Substitutions in a nanobody modelled against the probable GTP-binding protein EngB

The site on EngB from Thermoanaerobacter pseudethanolicus posed a problem of mixed chemistry. Its largely helical surface set nonpolar side chains, which favor burial, beside charged ones, which are costly to remove from water without a polar partner. All structures and effects on binding described here were computed, not measured.

Target sequence: MKIKTVEFARSAFNEEQYPKDNLPQIVIVGRSNVGKSTLINTVLNRKNLAKTSSRPGKTRGINFYLINNKFYLVDLPGYGYAKVSKEMKKQWAHNIETFLNTSQNLRHGLFLIDIRRNPTEDDFLMINWFKHKNLPFTVVLTKADKVNKSESRKAVEDICKIFKINREEVIIFSALEKMGVSQVLSIFEKYA

Starting nanobody sequence: ELQLVESGGGLVQAGGSLTVSCAASGFTFSEYFTGWSRQAPGKERELVAYINDDDYTFYEDTVKGRFTISRDNAKNTLYLQMNSLKPEDTAMYYCARYDESELFSRYWGQGTQVTVSG

Modelled complex:
Amino acid sequence: MKIKTVEFARSAFNEEQYPKDNLPQIVIVGRSNVGKSTLINTVLNRKNLAKTSSRPGKTRGINFYLINNKFYLVDLPGYGYAKVSKEMKKQWAHNIETFLNTSQNLRHGLFLIDIRRNPTEDDFLMINWFKHKNLPFTVVLTKADKVNKSESRKAVEDICKIFKINREEVIIFSALEKMGVSQVLSIFEKYA
Amino acid sequence: ELQLVESGGGLVQAGGSLTVSCAASGFTFSEYFTGWSRQAPGKERELVAYINDDDYTFYEDTVKGRFTISRDNAKNTLYLQMNSLKPEDTAMYYCARYDESELFSRYWGQGTQVTVSG
């Protein structure tokens, strides 16, 4: 897919603020600091479109980016390694669950996991929820420039066996080396 | 009625070994993603090891090579064998079954305390 236009459409904090059109939606999910904002900016070839944030204690909305006037890339707030209150964790879970349960146009999920880190319990919960709902997804192993080829192959093998997914459902990604960009764009072409 | 009961915790000297177990009722371990998490005082709960329904095992890097997760399907029991224990392994150990029908829902036991002195 060639990215022609990108615009920030809105930030939603409740379902009344979701887009009312029937355009396809592709969600991006991951832990805070996994490189989600960097991936968005790299793949969309934009500077500072998606903001990198590590400000604990701030509630963030669900961000909708309209791509080629054709589909939404939906940036879910990162779930937390950062120390946040129990109330904020509950609000995050409620907002995400509401979106995932009410969206009728969700076509695919991109699950970002830092290739150097093991999946967290929240990663397991999110991925198993998508499997239970029969929603297609792709695991994106970020920061691949930080590991060697042997470590990269092992990480892919582990992810495939852990989540019972095929190798085609895993992308090795590095924003620094522009690795995996074309594969992410192919996901947009297929599901948008 | 679903229940998870952890047992086998205790005090052990550094370098020692301990096996904790989790007996399940109301479901069959071999049909689910199940595993062990731990929570040290003042820290967040972290995944330690898990086993999927095809018997693939996965370990947190700090326990890899020292801990072994296993399942006895006849007894419907999950195990964590912990070798070469270190003081930093001191934590409450929980077994869990993930609830795939509702986001962020899971079932826990009450936990078993492992304390490594030394």
């Amino acid at each position: 897919m060639k990215i022609k236009t990108v615009e920030f459409a809105r930030s939603a904090f409740n379902e009344e603020q979701y887009p009312k059109d029937n355009l396809p939606q592709i969600v991006i999910v991951g832990r805070s600091n996994v490189g989600k904002s960097t991936l968005i900016n790299t793949v969309l070839n934009r500077k500072n479109l998606a903001k990198t944030s590590s400000r604990p204690g701030k509630t963030r909305g669900i961000n909708f980016y309209l791509i080629n006037n054709k589909f939404y890339l939906v940036d879910l707030p990162g779930y937390g390694y950062a120390k946040v209150s129990k109330e904020m964790k509950k609000q995050w879970a409620h907002n995400i669950e509401t979106f995932l349960n009410t969206s009728q146009n969700l076509r695919h999920g991109l699950f970002l996991i830092d290739i150097r880190r093991n999946p967290t319990e929240d990663d397991f919960l999110m991925i198993n929820w998508f499997k239970h709902k029969n929603l297609p997804f792709t695991v994106v192993l970020t920061k691949a420039d930080k590991v060697n080829k042997s470590e990269s192959r092992k990480a892919v093998e582990d992810i495939c066996k852990i989540f019972k997914i095929n190798r085609e459902e895993v992308i090795i990604f590095s924003a620094l080396e522009k690795m995996g960009v074309s594969q992410v764009l192919s996901i947009f072409e297929k599901y948008a | 009625e679903l229940q998870l009961v952890e047992s086998g915790g205790g005090l052990v000297q550094a370098g020692g070994s301990l096996t904790v177990s989790c007996a399940a009722s109301g479901f069959t371990f071999s049909e689910y993603f199940t595993g062990w998490s731990r929570q040290a005082p003042g820290k967040e709960r972290e995944l330690v090891a898990y086993i999927n329904d095809d018997d693939y095992t996965f370990y947190e890097d700090t326990v890899k090579g020292r801990f072994t997760i296993s399942r006895d399907n006849a007894k419907n029991t999950l195990y964590l064998q912990m070798n070469s224990l270190k003081p930093e392994d001191t934590a409450m150990y929980y077994c869990a079954r993930y609830d795939e029908s509702e986001l962020f829902s899971r079932y826990w036991g009450q936990g078993t305390q492992v304390t490594v002195s030394g």

Residues were numbered sequentially along each chain, not by an antibody scheme. Of the binder's three variable loops, CDR1 lay near target Asn128, CDR2 around target Ile162, and CDR3 across the helices bearing target Trp92 and Leu125. Each mutant binder was made from and compared with the running best, initially the starting nanobody.

Mutant 1. Changing phenylalanine 33 to tyrosine, phenylalanine 58 to leucine and glutamate 100 to tyrosine was predicted to leave the nanobody better able to bind. In CDR1, the new Tyr33 hydroxyl hydrogen-bonded to the backbone of target Ile162. Leu58 in CDR2 exchanged target Pro119 for Asp158, and Tyr100 in CDR3 reached target Asn128 as well as His132. Their contributions could not be separated, and all three were carried forward.

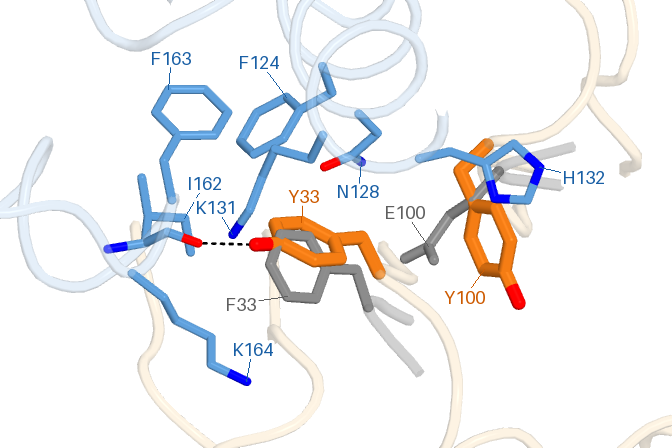
Phenylalanine 33 to tyrosine and glutamate 100 to tyrosine, old side chains gray and new orange, with target residues including Asn128, His132 and Ile162 in blue. The close-ups each come from a single predicted structure, whose polar contacts are dashed; only those that persist from model to model count as bonds in the text.

Mutant 2. There was reason to expect that tyrosine 98 to arginine, tyrosine 100 to threonine and leucine 103 to valine, all in CDR3, made binding slightly weaker. Arg98 replaced a hydrogen bond to target Glu121 with a salt bridge, but Thr100 lost target Asn128 and Val103 lost target Ile96 and Met126. Reduced packing may have outweighed the new charge pair.

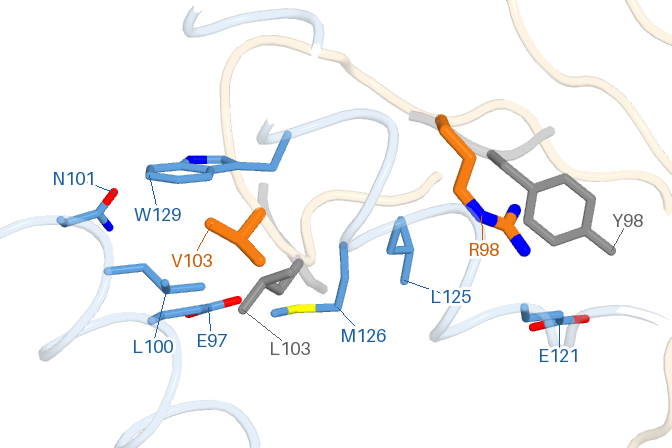
Leucine 103 to valine and tyrosine 98 to arginine, with target Glu97, Glu121 and Trp129.

Mutant 3. For leucine 58 to phenylalanine, tyrosine 98 to phenylalanine and leucine 103 to aspartate, the computed binding outlook was negative. The binder shifted, and Phe98 lacked the hydrogen bond to target Glu121. Asp103 left target Ile96, Glu97, Met126 and Trp129 for Lys90, plausibly because a carboxylate suited that nonpolar, partly acidic patch poorly.

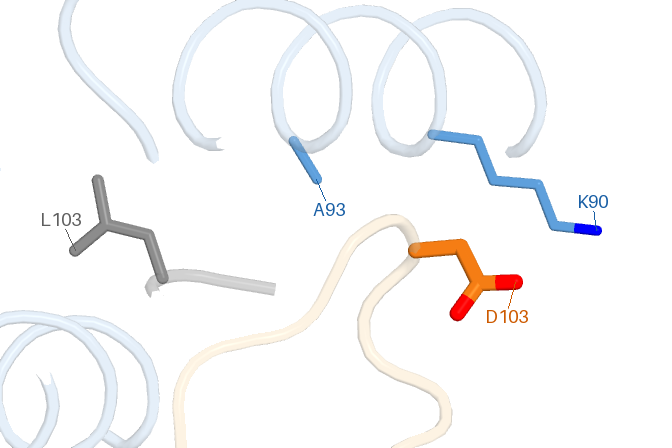
Leucine 103 to aspartate, with the old binder overlaid on the new pose near target Lys90 and Ala93.

Mutant 4. With tyrosine 50 to methionine, tyrosine 98 to glutamine and serine 105 to isoleucine, modelled engagement of the target waned sharply. Both tyrosines had hydrogen-bonded to target Glu121, Tyr50 of CDR2 to its backbone, and neither replacement did. Gln98 bonded instead to target Leu125 and Asn128, while Ile105 found no lasting partner.

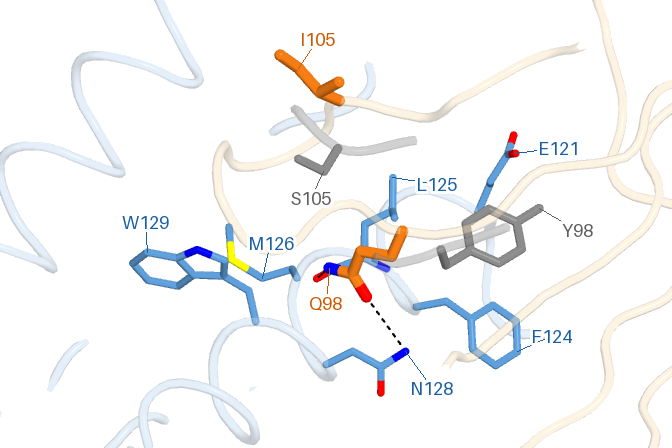
Tyrosine 98 to glutamine and serine 105 to isoleucine, with target Glu121, Leu125 and Asn128.

Mutant 5. The predicted outcome of leucine 58 to phenylalanine, tyrosine 59 to threonine and tyrosine 98 to methionine was a loss of affinity. Thr59 kept the backbone bond to target Asn118, and Phe58 and Met98 both reached target Phe124. However, Met98 gave up target Glu121, and binder Tyr33 lost target Phe124 and Ile162, perhaps through crowding.

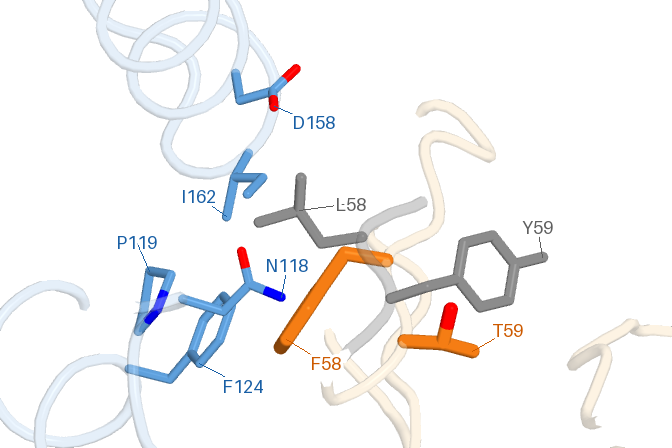
Leucine 58 to phenylalanine and tyrosine 59 to threonine, with target Asn118, Phe124 and Ile162.

Mutant 6. Tyrosine 59 to asparagine with glutamate 102 to isoleucine was expected to strengthen the complex slightly. Asn59 preserved the backbone bond to target Asn118. Ile102 only grazed the target but removed a negative charge near target Glu97, although any relief of repulsion was uncertain. This mutant became the running best.

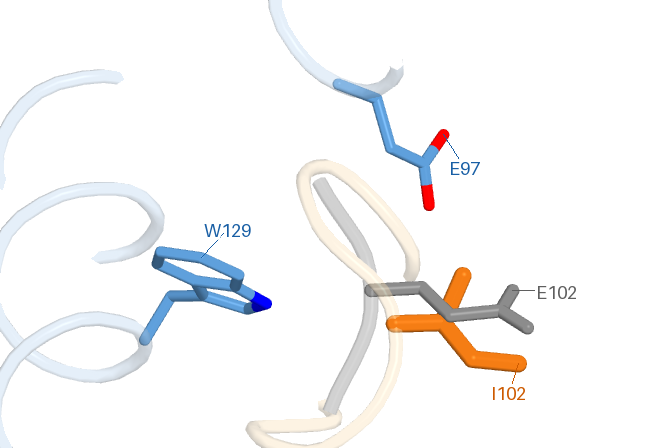
Glutamate 102 to isoleucine, with target Glu97 and Trp129.

Mutant 7. Changing tyrosine 50 to phenylalanine and tyrosine 56 to glutamine was predicted to leave the nanobody less able to bind. Phe50 still rested against target Phe124 and Ile162. Gln56 in CDR2 lost both packing and a hydrogen bond with target Asp158, making it the likelier cause.

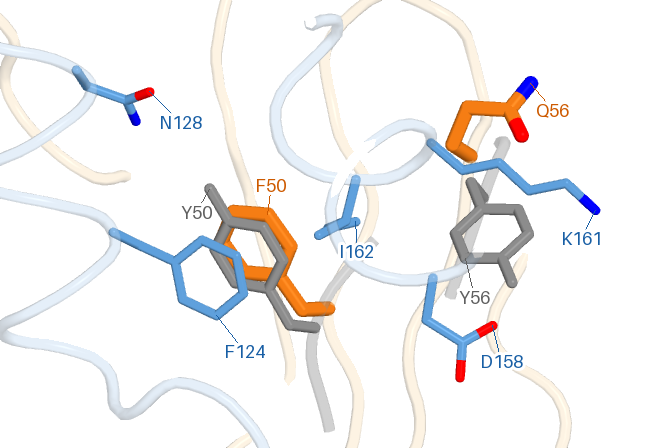
Tyrosine 56 to glutamine and tyrosine 50 to phenylalanine, with target Phe124, Asp158 and Ile162.

Mutant 8. There was reason to expect that threonine 57 to alanine, asparagine 59 to tyrosine and isoleucine 102 to glutamate made binding slightly stronger. The latter two reversed mutant 6, leaving Ala57 as the only difference from mutant 1 and suggesting that the charge at 102 mattered little. Neither residue at 57 touched the target consistently, so the contacts did not explain the gain. This mutant became the running best.

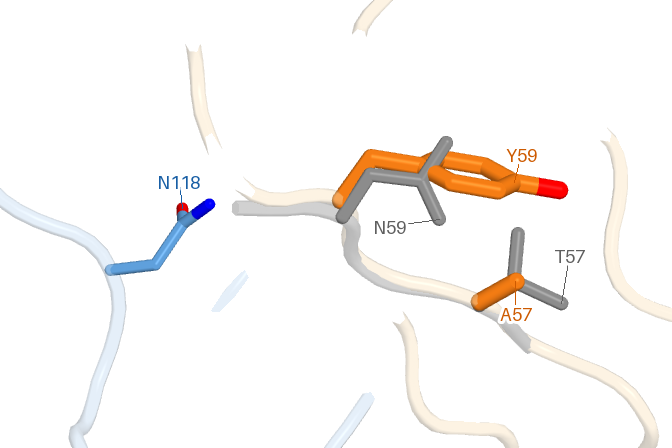
Asparagine 59 to tyrosine and threonine 57 to alanine, with target Asn118.

Mutant 9. For tyrosine 33 to threonine, tyrosine 98 to asparagine and arginine 106 to leucine, the computed binding outlook was neutral. Thr33 lost almost all contact, while Asn98 and Leu106 lay against target Leu125 without the former polar links to target Glu121 and Asp122. Binder framework Ser37 gained a hydrogen bond to Glu121, but this hardly explained such tolerance.

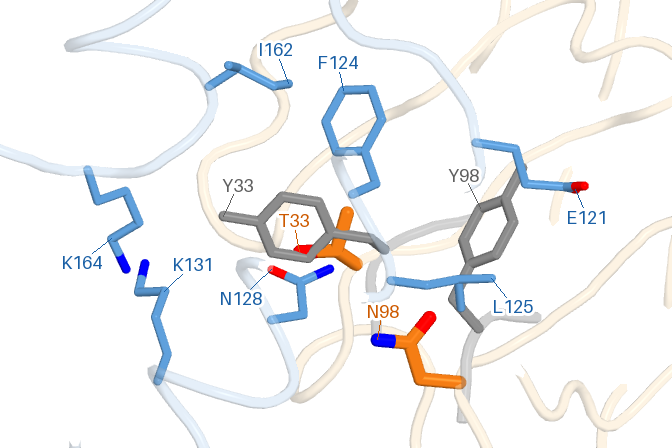
Tyrosine 33 to threonine and tyrosine 98 to asparagine, with target Glu121, Leu125 and Asn128.

Mutant 10. With glutamate 31 to lysine and aspartate 55 to glycine, modelled engagement persisted essentially unchanged. Neither position, in CDR1 and CDR2 respectively, held a stable target contact before or after, which probably made their charges unimportant.

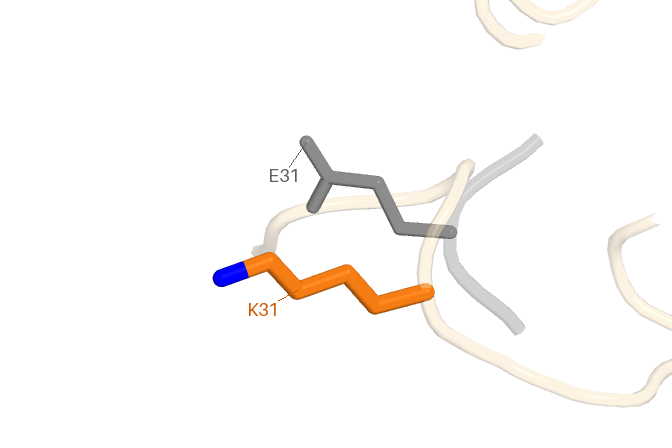
Glutamate 31 to lysine, with no target residue near enough to draw.

Mutant 11. The predicted outcome of tyrosine 33 to glutamine, glutamate 102 to phenylalanine and arginine 106 to lysine was little change in affinity. Gln33 merely brushed target Asn128, and Lys106 paired with target Glu121 but not Asp122. New packing of Phe102 against target Glu97 and added framework salt bridges may have compensated.

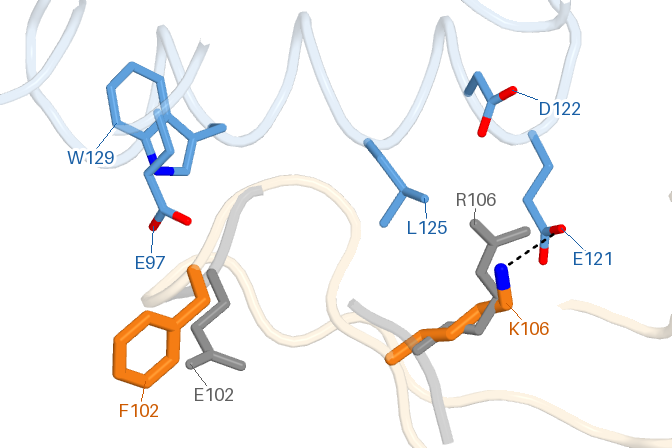
Arginine 106 to lysine and glutamate 102 to phenylalanine, with target Glu97, Glu121 and Asp122.

Mutant 12. Phenylalanine 104 to methionine with arginine 106 to tyrosine was expected to leave the complex about as stable. Met104 kept all the ring's partners, including target Tyr79, Trp92 and Met126, suggesting that nonpolar bulk sufficed there. Tyr106 traded the salt bridges for a hydrogen bond to target Asp122 and contact with target Leu125.

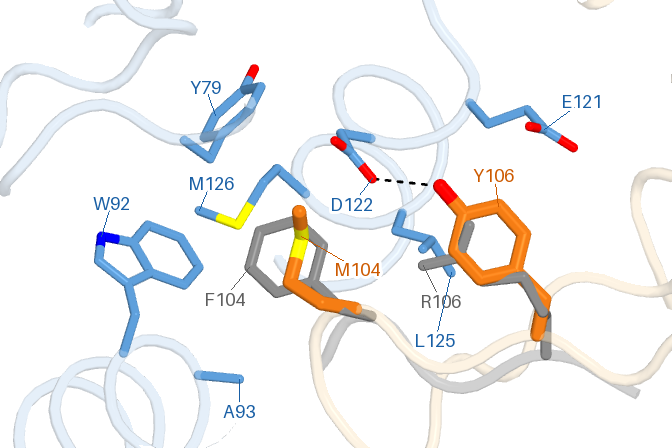
Phenylalanine 104 to methionine and arginine 106 to tyrosine, with target Trp92, Asp122 and Leu125.

Mutant 13. Changing tyrosine 33 to phenylalanine, aspartate 54 to glutamate and tyrosine 98 to tryptophan was predicted to leave the nanobody less able to bind. Glu54 kept the salt bridge to target Lys164. Phe33 and Trp98 retained packing but lost hydrogen bonds to target Ile162 and Glu121. Because mutant 9 had tolerated both losses, the bulk of tryptophan was a possible cause.

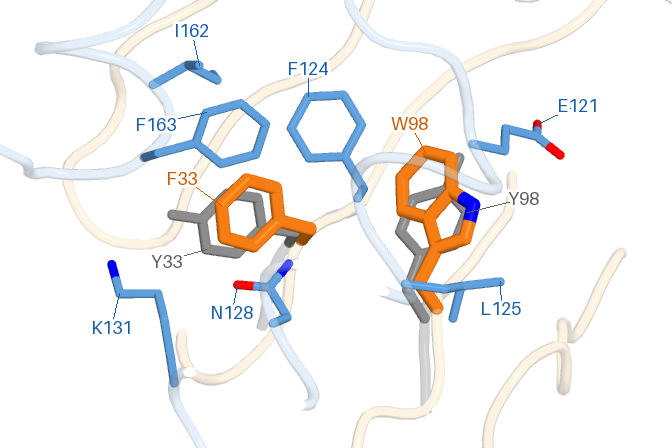
Tyrosine 33 to phenylalanine and tyrosine 98 to tryptophan, with target Glu121, Phe124 and Ile162.

Mutant 14. There was reason to expect that glutamate 31 to lysine and aspartate 54 to glutamate made binding neither stronger nor weaker. Lys31 stayed off the interface, and the longer acid at 54 still paired with target Lys164. This pointed to the aromatic substitutions as the source of the loss in mutant 13.

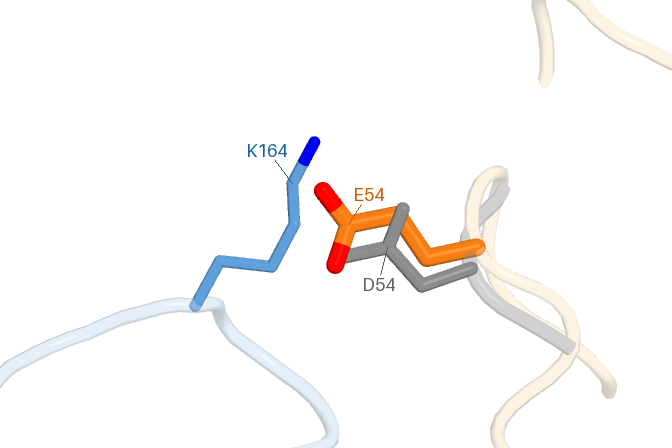
Aspartate 54 to glutamate, with target Lys164.

Mutant 15. For tyrosine 100 to aspartate, serine 101 to threonine and glutamate 102 to lysine, the computed binding outlook was neutral. Asp100 still met target Asn128 and His132, and Thr101 remained peripheral. Lys102 formed a salt bridge with target Glu97, perhaps offset by binder Phe104 losing target Trp92 and Leu125.

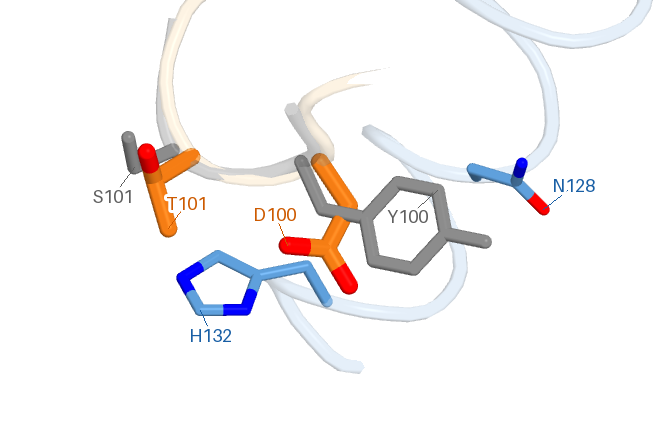
Tyrosine 100 to aspartate and serine 101 to threonine, with target Asn128 and His132.

Mutant 16. With tyrosine 59 to threonine, tyrosine 100 to serine and serine 101 to asparagine, modelled engagement stayed about level. Thr59 kept the backbone bond to target Asn118, and Asn101 gave up only glancing contacts. Ser100 hydrogen-bonded to target Asn128 and His132, apparently standing in for the ring.

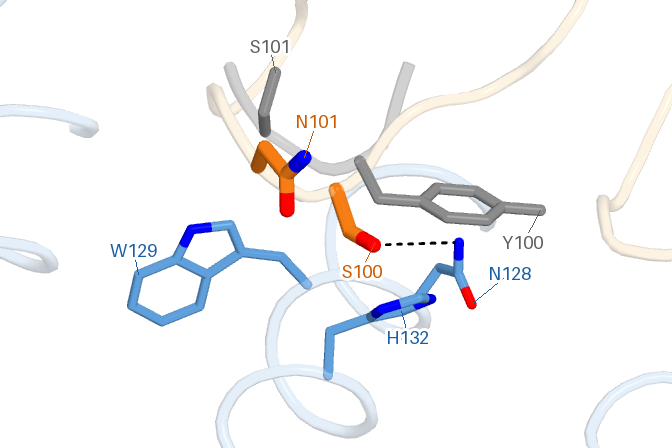
Tyrosine 100 to serine and serine 101 to asparagine, with target Asn128, Trp129 and His132.

Mutant 17. The predicted outcome of tyrosine 56 to phenylalanine, leucine 58 to tyrosine and tyrosine 98 to tryptophan was a large loss of affinity. Phe56 and Tyr58 both lost target Asp158, although Tyr58 bonded to the backbone of target Pro119. Trp98 lacked the hydrogen bond to target Glu121, and binder Tyr59 lost its bond to target Asn118. These disturbances may have been cumulative.

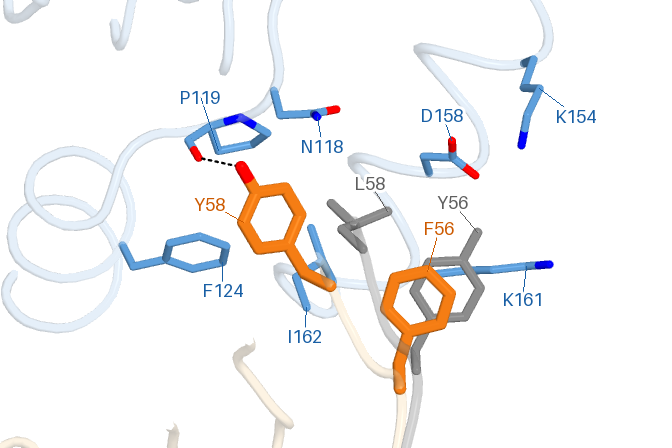
Leucine 58 to tyrosine and tyrosine 56 to phenylalanine, with target Pro119, Asp158 and Ile162.

Mutant 18. Serine 101 to tyrosine, phenylalanine 104 to aspartate and serine 105 to tryptophan were expected to weaken the complex greatly. The binder could not be placed reliably, so its new contacts were unknown. A charge in the largely nonpolar pocket around target Trp92 and Met126, beside Asp122, was a plausible cause, though the two added rings could have contributed.

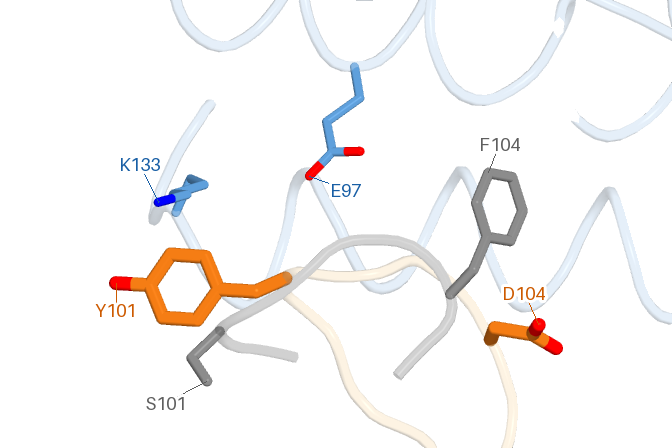
Phenylalanine 104 to aspartate and serine 101 to tyrosine, with the old binder overlaid on the new pose near target Glu97 and Lys133.

Mutant 19. Changing asparagine 52 to leucine, aspartate 54 to glutamate and leucine 103 to methionine was predicted to leave the nanobody far less able to bind. No dependable arrangement of the complex emerged. Asn52 had hydrogen-bonded to the backbone of target Lys161 and Ile162, which a leucine side chain cannot do. Glu54 had been tolerated in mutant 14, so suspicion fell on Leu52, Met103 or both.

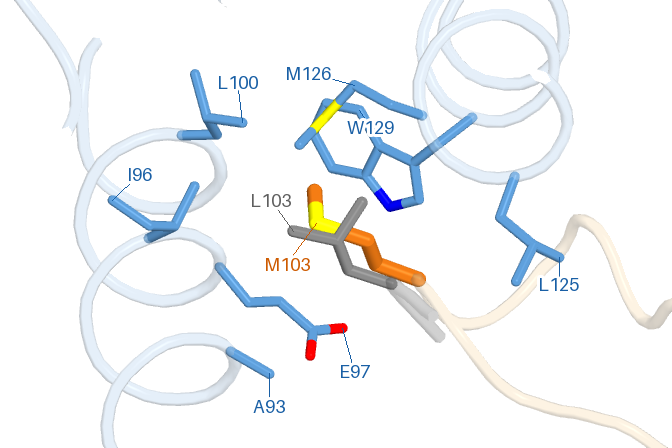
Leucine 103 to methionine, with target Ile96, Met126 and Trp129.

The best design overall was mutant 8, which differed from the start by phenylalanine 33 to tyrosine, threonine 57 to alanine, phenylalanine 58 to leucine and glutamate 100 to tyrosine. Its predicted binding was far better than that of the start, with moderate confidence in the modelled interface.

Final sequence: ELQLVESGGGLVQAGGSLTVSCAASGFTFSEYYTGWSRQAPGKERELVAYINDDDYALYEDTVKGRFTISRDNAKNTLYLQMNSLKPEDTAMYYCARYDYSELFSRYWGQGTQVTVSG

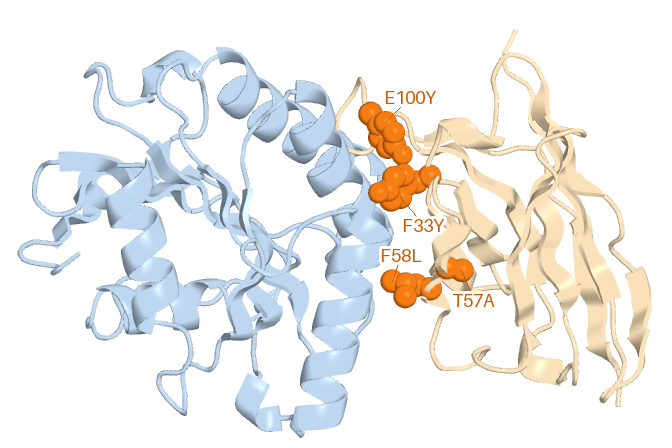
The final complex, target pale blue and binder pale orange, with side chains differing from the start as orange spheres.

Although grouped substitutions left individual roles inferred, the predictions favored nonpolar CDR3 anchors: leucine at 103 against target Ile96, Met126 and Trp129, and phenylalanine or methionine at 104 beside target Trp92. In CDR2 they favored Asn52 bonding to the target backbone, Tyr56 bonding to target Asp158, Tyr50 against target Phe124, and leucine over a ring at 58. Either acid at 54 paired with target Lys164. Tyrosine was the safest residue at binder position 98, near target Glu121, since every mutant replacing it fared worse except the one carrying asparagine. Binder positions 31, 33, 55, 59, 100 to 102 and 106 accepted varied side chains. The predictions argued against acids at 103 or 104, tryptophan at 98, and removal of the hydrogen-bonding groups at 52 and 56.